The target is a class F sortase from Arsenicicoccus dermatophilus, possibly a single domain of it: MNRGLPALATTLALLAAGCSSAATSTTTSTAAAPASTTTAGGTAPSSAAPQGDPNVLSMPALSVSAPVKECSTRNKMVTPPPDIRSVCRWTGSQPMDAAAGTTIIVGHSTKDPSSKGALEDVRRLKVGDTATIGGRTWKVAEVLPGVDKRKLPAWVTASSGARQLGLITCEVTNDTHNDIARLVAA

The starting design was a 66-residue minibinder: MVSKEEMYYYLSLLIRYFNDGDISKEETEELKDFIFDHQDELIEEFPEFEEAINLFILMQALLNQQ

The predicted pose of the binder on its target:
């Protein structure tokens, strides 16, 4: 009985959820185009101003204010910016302005206690803590400390469904595990 | 250009990797090399596997960042 690939994918449905969305590159300009907003004589202030700097990840509970860059997969690695205080949106995840699915933000891992990565303390977030990035506010829905890198949850690469933000960094004491926070749009 | 037969083989490895982890280290390295080299073709031909392919890519990329 050869039902083809869809029959085999039924056993994967719990894993993959079967949605397609491919973005080979993204724009991070979630701010109103700043050059276009420099019109002299703007009459009324915009009541729809972005919440926070769209290109900075701000997490007050952790005293984090981190510039956001983009990182792709190169040489089979995520290649974050050299500045350990920066974070990056993984370009294999949804763009910041996507309407659905998950955007992944990756932070540096460091074993130097004097040189702390921006997401190093992400496991200390609590449900309900807030973050701003991409011109909008997010709330922590789930904190997953010590997740095996070979067992990342399926929502991490979701391209449809609830709009989510995933913060991922290496667990400081275990190089094969990650600390993960899942946030939802507030 | 990869054949569909080759794509089916590696998708079957990907399914096994996620369902029960019953692939060898050697098969995992072959799967990794194939996915990283051909992910765009694979996703274009089998868009229903995009999320699983991206999840595998991220997992392997994070593991390699030691």
């Amino acid at each position: 009985m050869n039902r083809g690939l869809p029959a085999l994918a039924t056993t994967l449905a719990l894993l993959a959820a079967g949605c397609s969305s491919a973005a080979t590159s993204t724009t991070t300009s979630t701010a109103a185009a700043p050059a276009s907003t420099t019109t002299a004589g703007g009459t009324a202030p915009s009541s729809a101003a972005p919440q926070g700097d769209p290109n900075v990840l701000s997490m007050p509970a952790l005293s984090v204010s981190a510039p956001v860059k983009e990182c792709s997969t190169r040489n089979k690695m995520v290649t974050p910016p050299p500045d350990i205080r920066s974070v990056c949106r993984w370009t294999g995840s949804q763009p910041m302005d996507a309407a659905a699915g998950t955007t992944i933000i990756v932070g540096h891992s460091t074993k130097d206690p004097s040189s702390k990565g921006a997401l190093e303390d992400v496991r200390r977030l609590k449900v309900g803590d807030t973050a701003t990035i991409g011109g909008r506010t997010w709330k922590v829905a789930e904190v997953l400390p010590g997740v095996d890198k070979r067992k990342l949850p399926a929502w991490v690469t979701a391209s449809s469904g609830a709009r989510q933000l995933g913060l991922i960094t290496c667990e400081v004491t275990n190089d094969t595990h990650n600390d993960i926070a899942r946030l939802v749009a507030a | 250009m990869v054949s569909k037969e080759e794509m089916y083989y590696y998708l079957s490895l990907l399914i096994r990797y996620f369902n029960d982890g019953d692939i060898s280290k050697e098969e995992t390295e072959e799967l990794k090399d194939f996915i990283f080299d051909h992910q765009d073709e694979l996703i274009e031909e089998f868009p229903e596997f995009e999320e699983a392919i991206n999840l595998f890519i991220l997992m392997q990329a994070l593991l390699n960042q030691q």

Binder helix 3 formed most of the starting interface, meeting target W90, M77 and the stretch from K149 to S159. Helix 2 faced target T73 and K76, helix 1 touched target L5 and L12, and the binder's tail reached target V78 and D175.

Every structure and binding outcome here was computed rather than measured. Each candidate carried one new binder mutation and was compared with the reference, the best design up to that point.

## Candidate 1: D20T

Binder D20 sat in a loop and had no lasting contact with the target. Per the model, D20T probably did not alter affinity. Threonine found no partner either, so removing the charge here seemed to matter little. The starting design remained the reference.

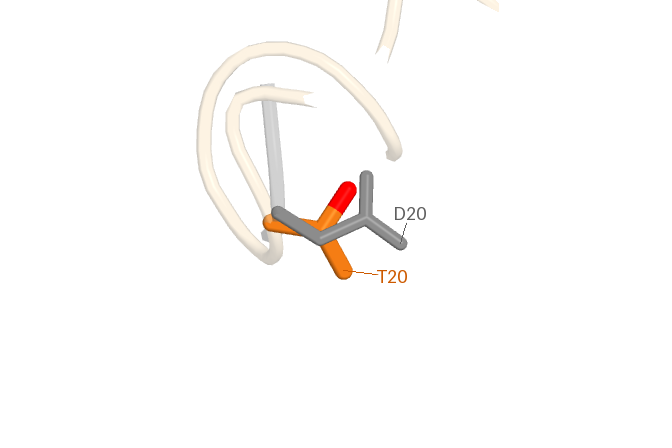
Close-up of D20T, with the old side chain gray and the new one orange; target residues are blue in these views, but none is near enough to appear here. The close-ups each come from a single predicted structure, whose polar contacts are dashed; the text goes by what most predictions agree on, which may be fewer bonds.

## Candidate 2: A61S

Binder A61, in helix 3, rested against target M77. With A61S introduced, predicted affinity fell. Serine hydrogen-bonded to target T73 and touched M77 and V78, while binder L55 lost target V156. A hydroxyl must give up water to enter an interface, and the new bond may not have repaid that cost. The mutation was dropped.

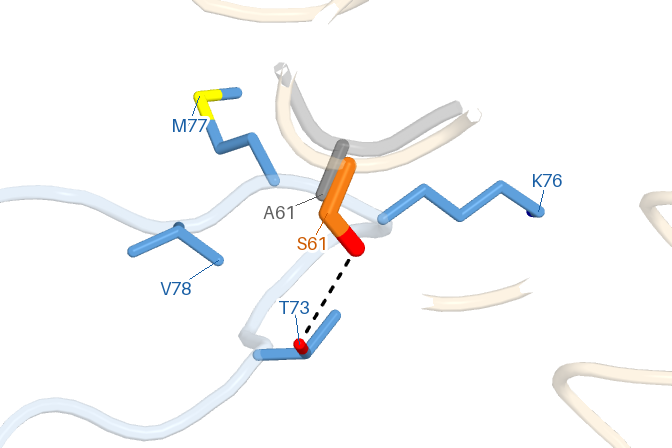
A61S with target T73, K76, M77 and V78.

## Candidate 3: F36Q

Binder F36, in helix 2, lay against target T73 and K76. The binder bearing F36Q underperformed the reference in the prediction. Glutamine kept K76 but lost T73, suggesting that a flexible polar chain covered this patch less well than a broad ring. F36 stayed.

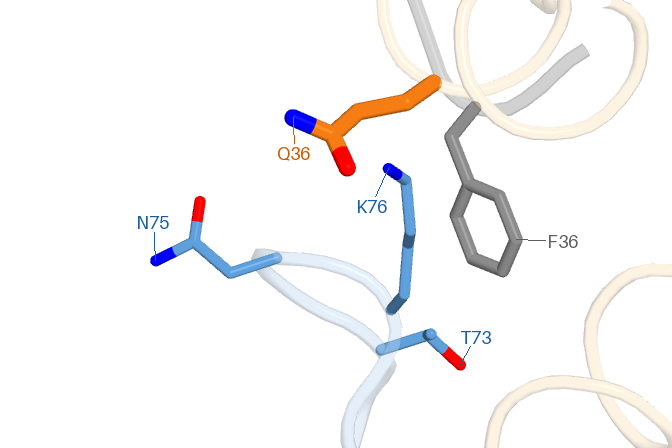
F36Q with target T73, N75 and K76.

## Candidate 4: A52K

Binder A52 belonged to helix 3 but had no consistent target partner. After A52K, the reference's predicted affinity was retained. Lysine also made no lasting contact, so its length and charge apparently went unused. The reference was unchanged.

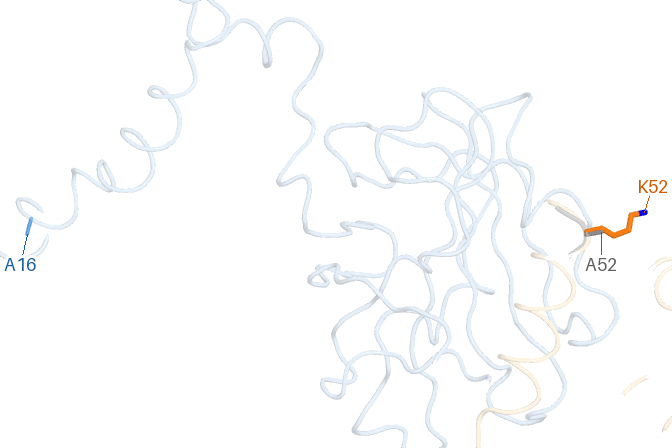
A52K with target A16.

## Candidate 5: N54K

Binder N54, in helix 3, touched target T157. For this binder, N54K was predicted to help binding. Lysine kept T157 and also reached target G92, hydrogen-bonding to its backbone. The pose shifted: binder A61 gained target T73, while binder I57 lost target W90. Lysine's longer chain probably let it span the two target residues, though the shift may also have contributed. This design became the reference.

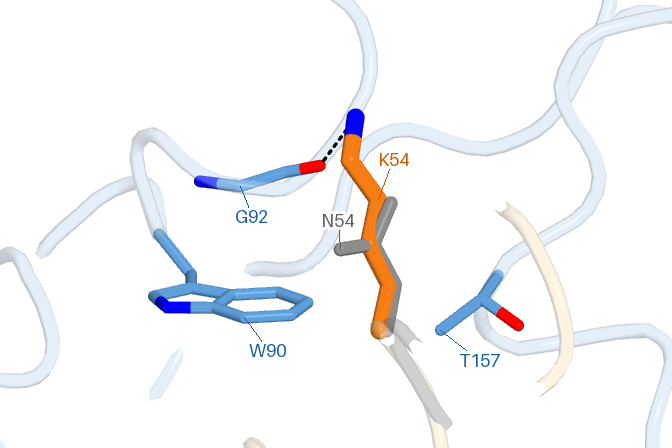
N54K with target W90, G92 and T157.

## Candidate 6: L62I

Binder L62, late in helix 3, hydrogen-bonded through its backbone to target K149. According to the model, L62I probably lowered affinity. Isoleucine kept that bond and also packed against K149, so the contacts do not explain the loss. Its branch next to the backbone may have suited the helix less well. Leucine was retained.

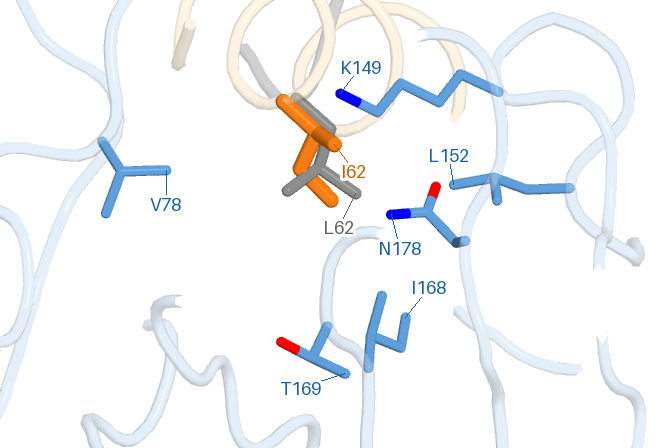
L62I with target V78, K149, L152, I168, T169 and N178.

## Candidate 7: A61M

In the current reference, binder A61 touched target T73 and M77. With A61M in place, computed affinity fell. Methionine reached target T73, V78 and W90 but left M77, and the pose moved. Binder D37 and D40 gained salt bridges to target K76 and R74, respectively, but binder N64 and Q65 lost their hydrogen bonds to the target backbone. The larger side chain probably displaced the end of the helix, and it was not kept.

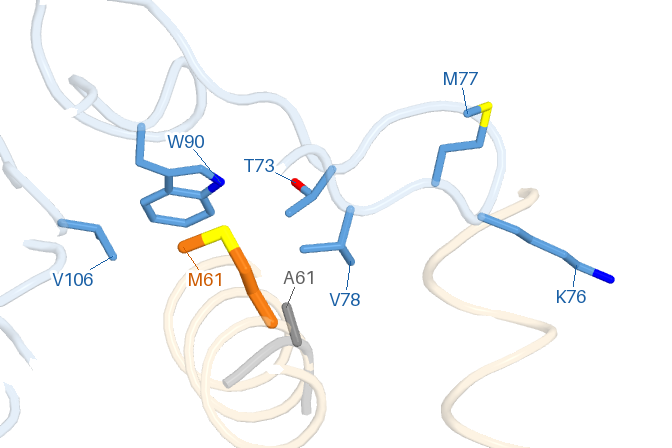
A61M with target T73, K76, M77, V78, W90 and V106.

## Candidate 8: Q65L

Binder Q65, in the tail, hydrogen-bonded to the backbone of target V78 and lay against V78 and C170. The binder bearing Q65L was predicted to underperform the reference by a wide margin. Leucine lost those contacts and touched target P80 instead. Its side chain cannot form hydrogen bonds, which likely cost the tail an anchor. Q65 stayed.

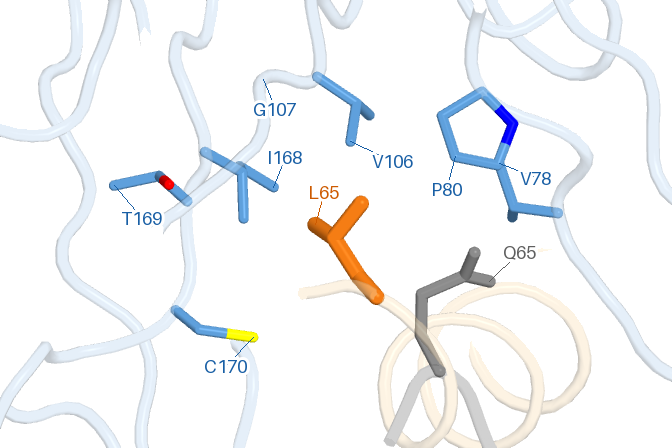
Q65L with nearby target residues, including V78, P80 and C170.

## Candidate 9: Q65A

Q65A put a methyl group in place of the same glutamine, the partner of target V78 and C170. Predicted affinity was diminished relative to the reference. Alanine only grazed target M77 and V78. Both replacements lacked the hydrogen bond, and leucine's larger penalty suggested that misplaced bulk cost more than a gap. The reference stood.

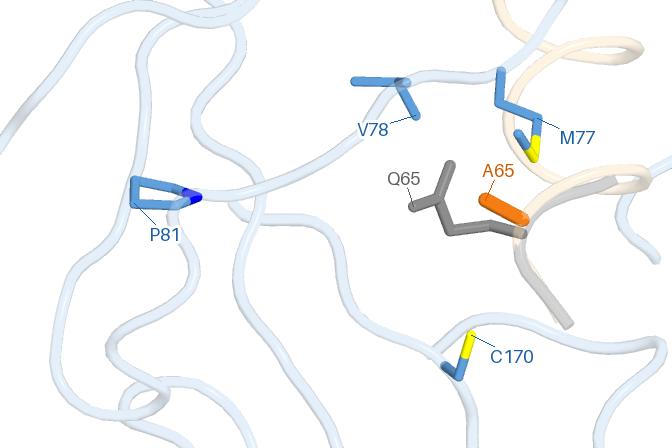
Q65A with target M77, V78, P81 and C170.

## Candidate 10: F36V

F36V replaced the ring lying on target T73 and K76 with a small, branched side chain. It was predicted to hinder binding severely. Valine touched only K76; binder A61 also lost target T73, and binder Q65 no longer packed against target V78. Hydrophobicity alone was apparently insufficient without the ring's reach, and valine is also a poor helix former. The mutation was discarded.

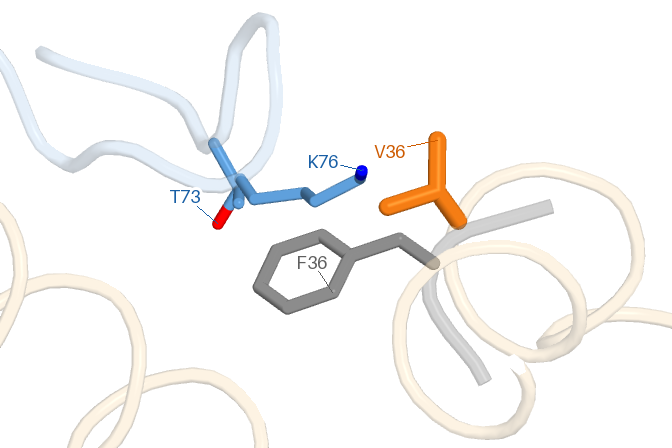
F36V with target T73 and K76.

## Candidate 11: A61S

A61S was tried again, now alongside K54, where the alanine touched both target T73 and M77. Per the model, it probably lowered affinity sharply. Serine met target M77 and V78 but had no bond to T73 this time. Binder K54 stopped packing against target G92, and binder L55 lost target V156. A hydroxyl without a target partner may explain the heavier penalty in this background. A61 remained.

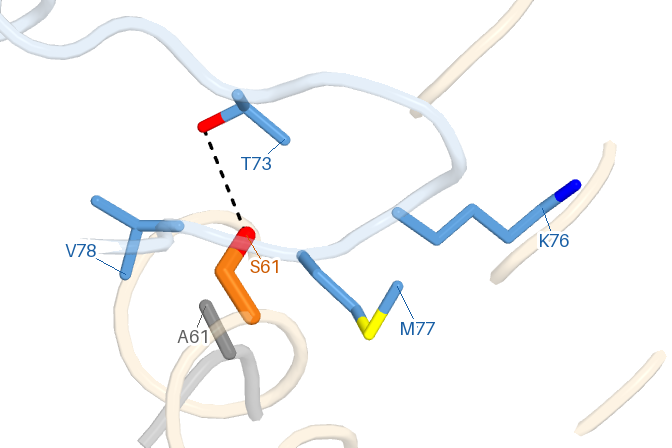
A61S in the K54 background, with target T73, K76, M77 and V78.

## Candidate 12: E51A

Binder E51, early in helix 3, lay against target T157 and A158. Its backbone hydrogen-bonded to T157, and its side chain bonded to both the backbone and the hydroxyl of target S159. With E51A introduced, modelled affinity fell. Only the backbone bond to T157 survived, so the carboxylate's hold on S159 probably mattered. Glutamate was kept.

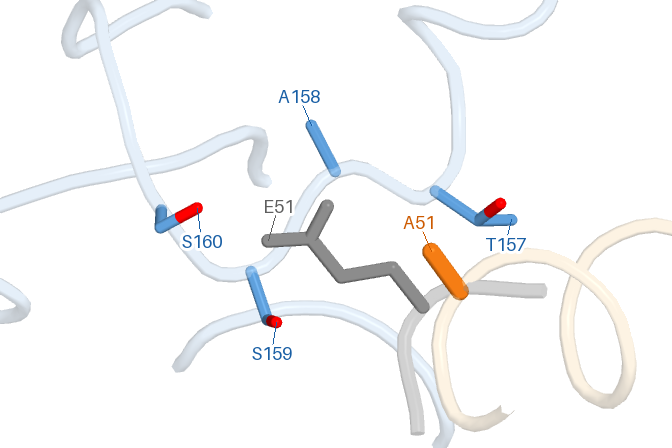
E51A with target T157, A158, S159 and S160.

## Candidate 13: L62S

L62S put a small polar residue at the binder position whose backbone bonded to target K149. In the prediction, this binder fell far short of the reference. The pose shifted, and the serine's backbone bonded instead to the backbones of target K76 and V78. Binder L63 moved from target K149 to V78 and C170, and binder N64 lost its bond to target K76. Together with L62I, this suggested that leucine's size and shape helped seat the helix end. L62 stayed.

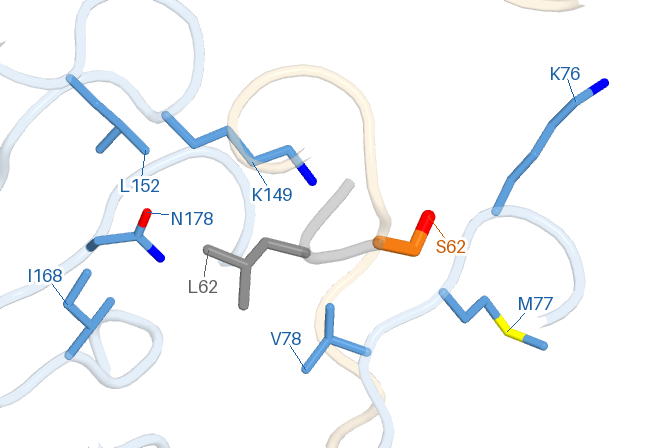
L62S with nearby target residues, including K76, V78, K149 and L152.

## Candidate 14: D33Q

Binder D33, in helix 2, formed a salt bridge with target K76. With D33Q, expected affinity stayed about level with the reference. Glutamine hydrogen-bonded to the same lysine, so a neutral polar partner appeared to serve about as well as a charged one. The reference kept D33.

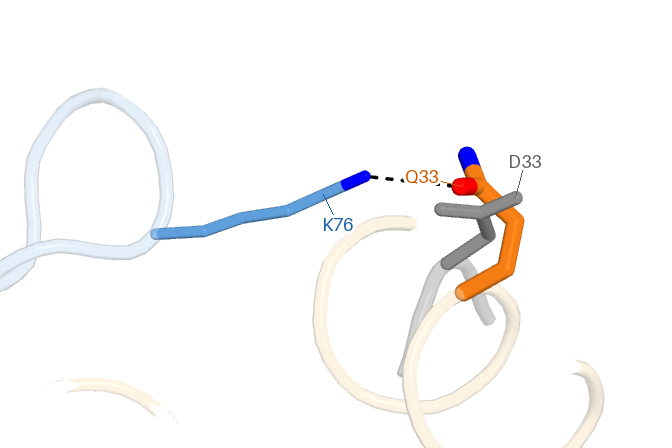
D33Q with target K76.

## Candidate 15: E51W

E51W placed a large aromatic group where glutamate had engaged target T157, A158 and S159. It was predicted to hinder binding greatly. Tryptophan kept the backbone bond to T157 and touched target A154, but lost A158 and S159. Like alanine, it could not replace the carboxylate's bonds, and its bulk may have added to the cost. It was not carried forward.

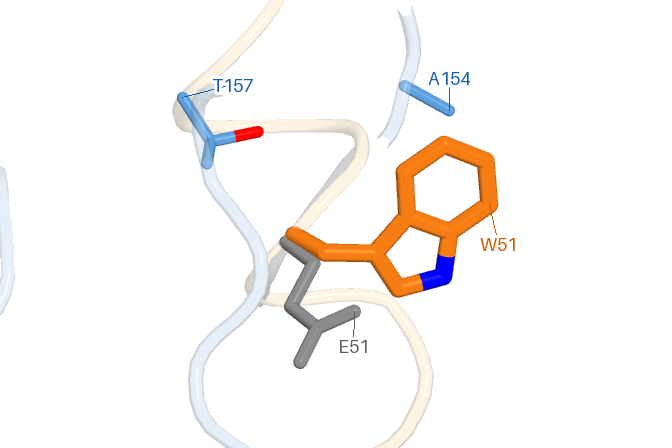
E51W with target A154 and T157, the old binder laid onto the new pose.

## Candidate 16: M59E

Binder M59, in helix 3, rested against target R150, K151 and L152. Per the model, M59E probably boosted affinity. Glutamate formed a salt bridge with target R3, hydrogen-bonded to the backbone of L152, and packed against K149, R150 and L152. Binder I15 also gained target L5, and binder F18 and A52 gained target P6. An acid likely suited these basic surroundings and may have helped hold the target's N-terminal segment against the binder. This design, carrying K54 and E59, became the reference.

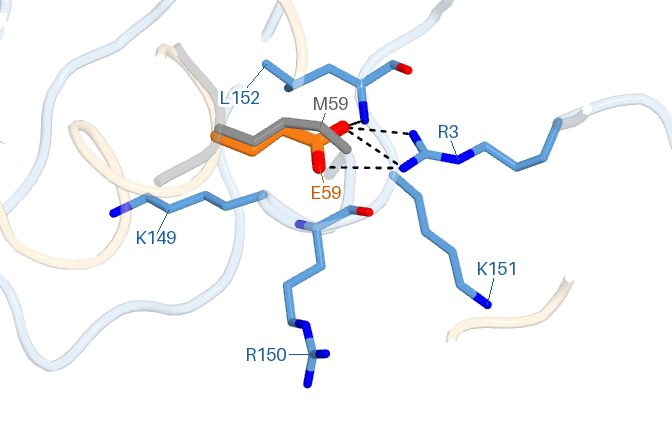
M59E with target R3, K149, R150, K151 and L152.

## Candidate 17: F36D

Binder F36 still lay against target T73 and K76 in the new reference. With F36D introduced, predicted affinity fell. Aspartate hydrogen-bonded to the backbone of K76 but lost T73, and binder N64 lost its own bond to that backbone. Despite the nearby lysine, no salt bridge formed at position 36, and one polar bond apparently could not replace the ring's packing. F36 stayed.

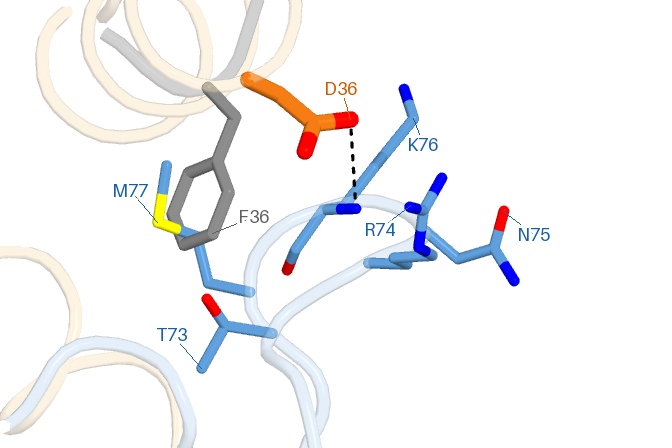
F36D with target T73, R74, N75, K76 and M77.

## Candidate 18: F36Q

F36Q was repeated with K54 and E59 present, again replacing the ring on target T73 and K76. This binder was predicted to underperform the reference. Glutamine touched only K76, and binder A61 lost target T73. Every replacement at position 36 had lost its own contact with T73, which pointed to the ring's coverage as the useful feature. The reference was unchanged.

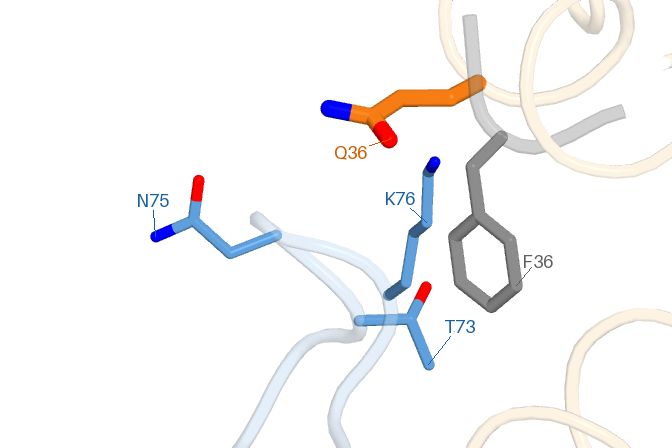
F36Q in the K54 and E59 background, with target T73, N75 and K76.

## What the predictions favor

The best design overall was candidate 16, which carried N54K and M59E: MVSKEEMYYYLSLLIRYFNDGDISKEETEELKDFIFDHQDELIEEFPEFEEAIKLFILEQALLNQQ

It ranked far above the starting design in predicted binding, and its interface was modelled with confidence.

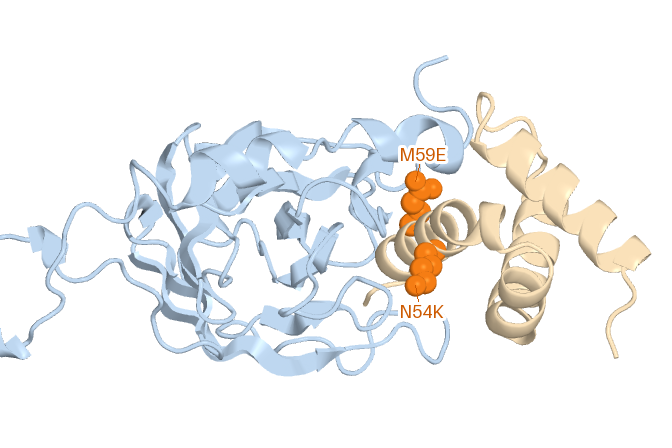
The final complex, with the target pale blue, the binder pale orange, and the changed side chains K54 and E59 as orange spheres.

Helix 3 and the tail carried most of the interface. The predictions favored polar side chains that reached specific partners: binder E51 for target S159, binder K54 for the backbone of target G92, binder E59 for target R3 and the backbone of L152, and binder Q65 for the backbone of target V78.

They also favored particular nonpolar shapes: a broad ring at binder position 36 over target T73 and K76, a small alanine at 61 beside target T73 and M77, and leucine at 62. Binder L55 and L58 packed around target L152, and binder I15 and F18 met target L5, but these positions were never varied. Binder positions 20, 33 and 52 each tolerated the one change tried, although 52 was tested before it came into contact with target P6.

The predictions argued against smaller side chains at binder position 36, a hydroxyl or added bulk at 61, isoleucine or serine at 62, and nonpolar replacements at 51 and 65. New hydrogen bonds or salt bridges did not by themselves make a design better, and several came at the expense of contacts that already held the binder in place.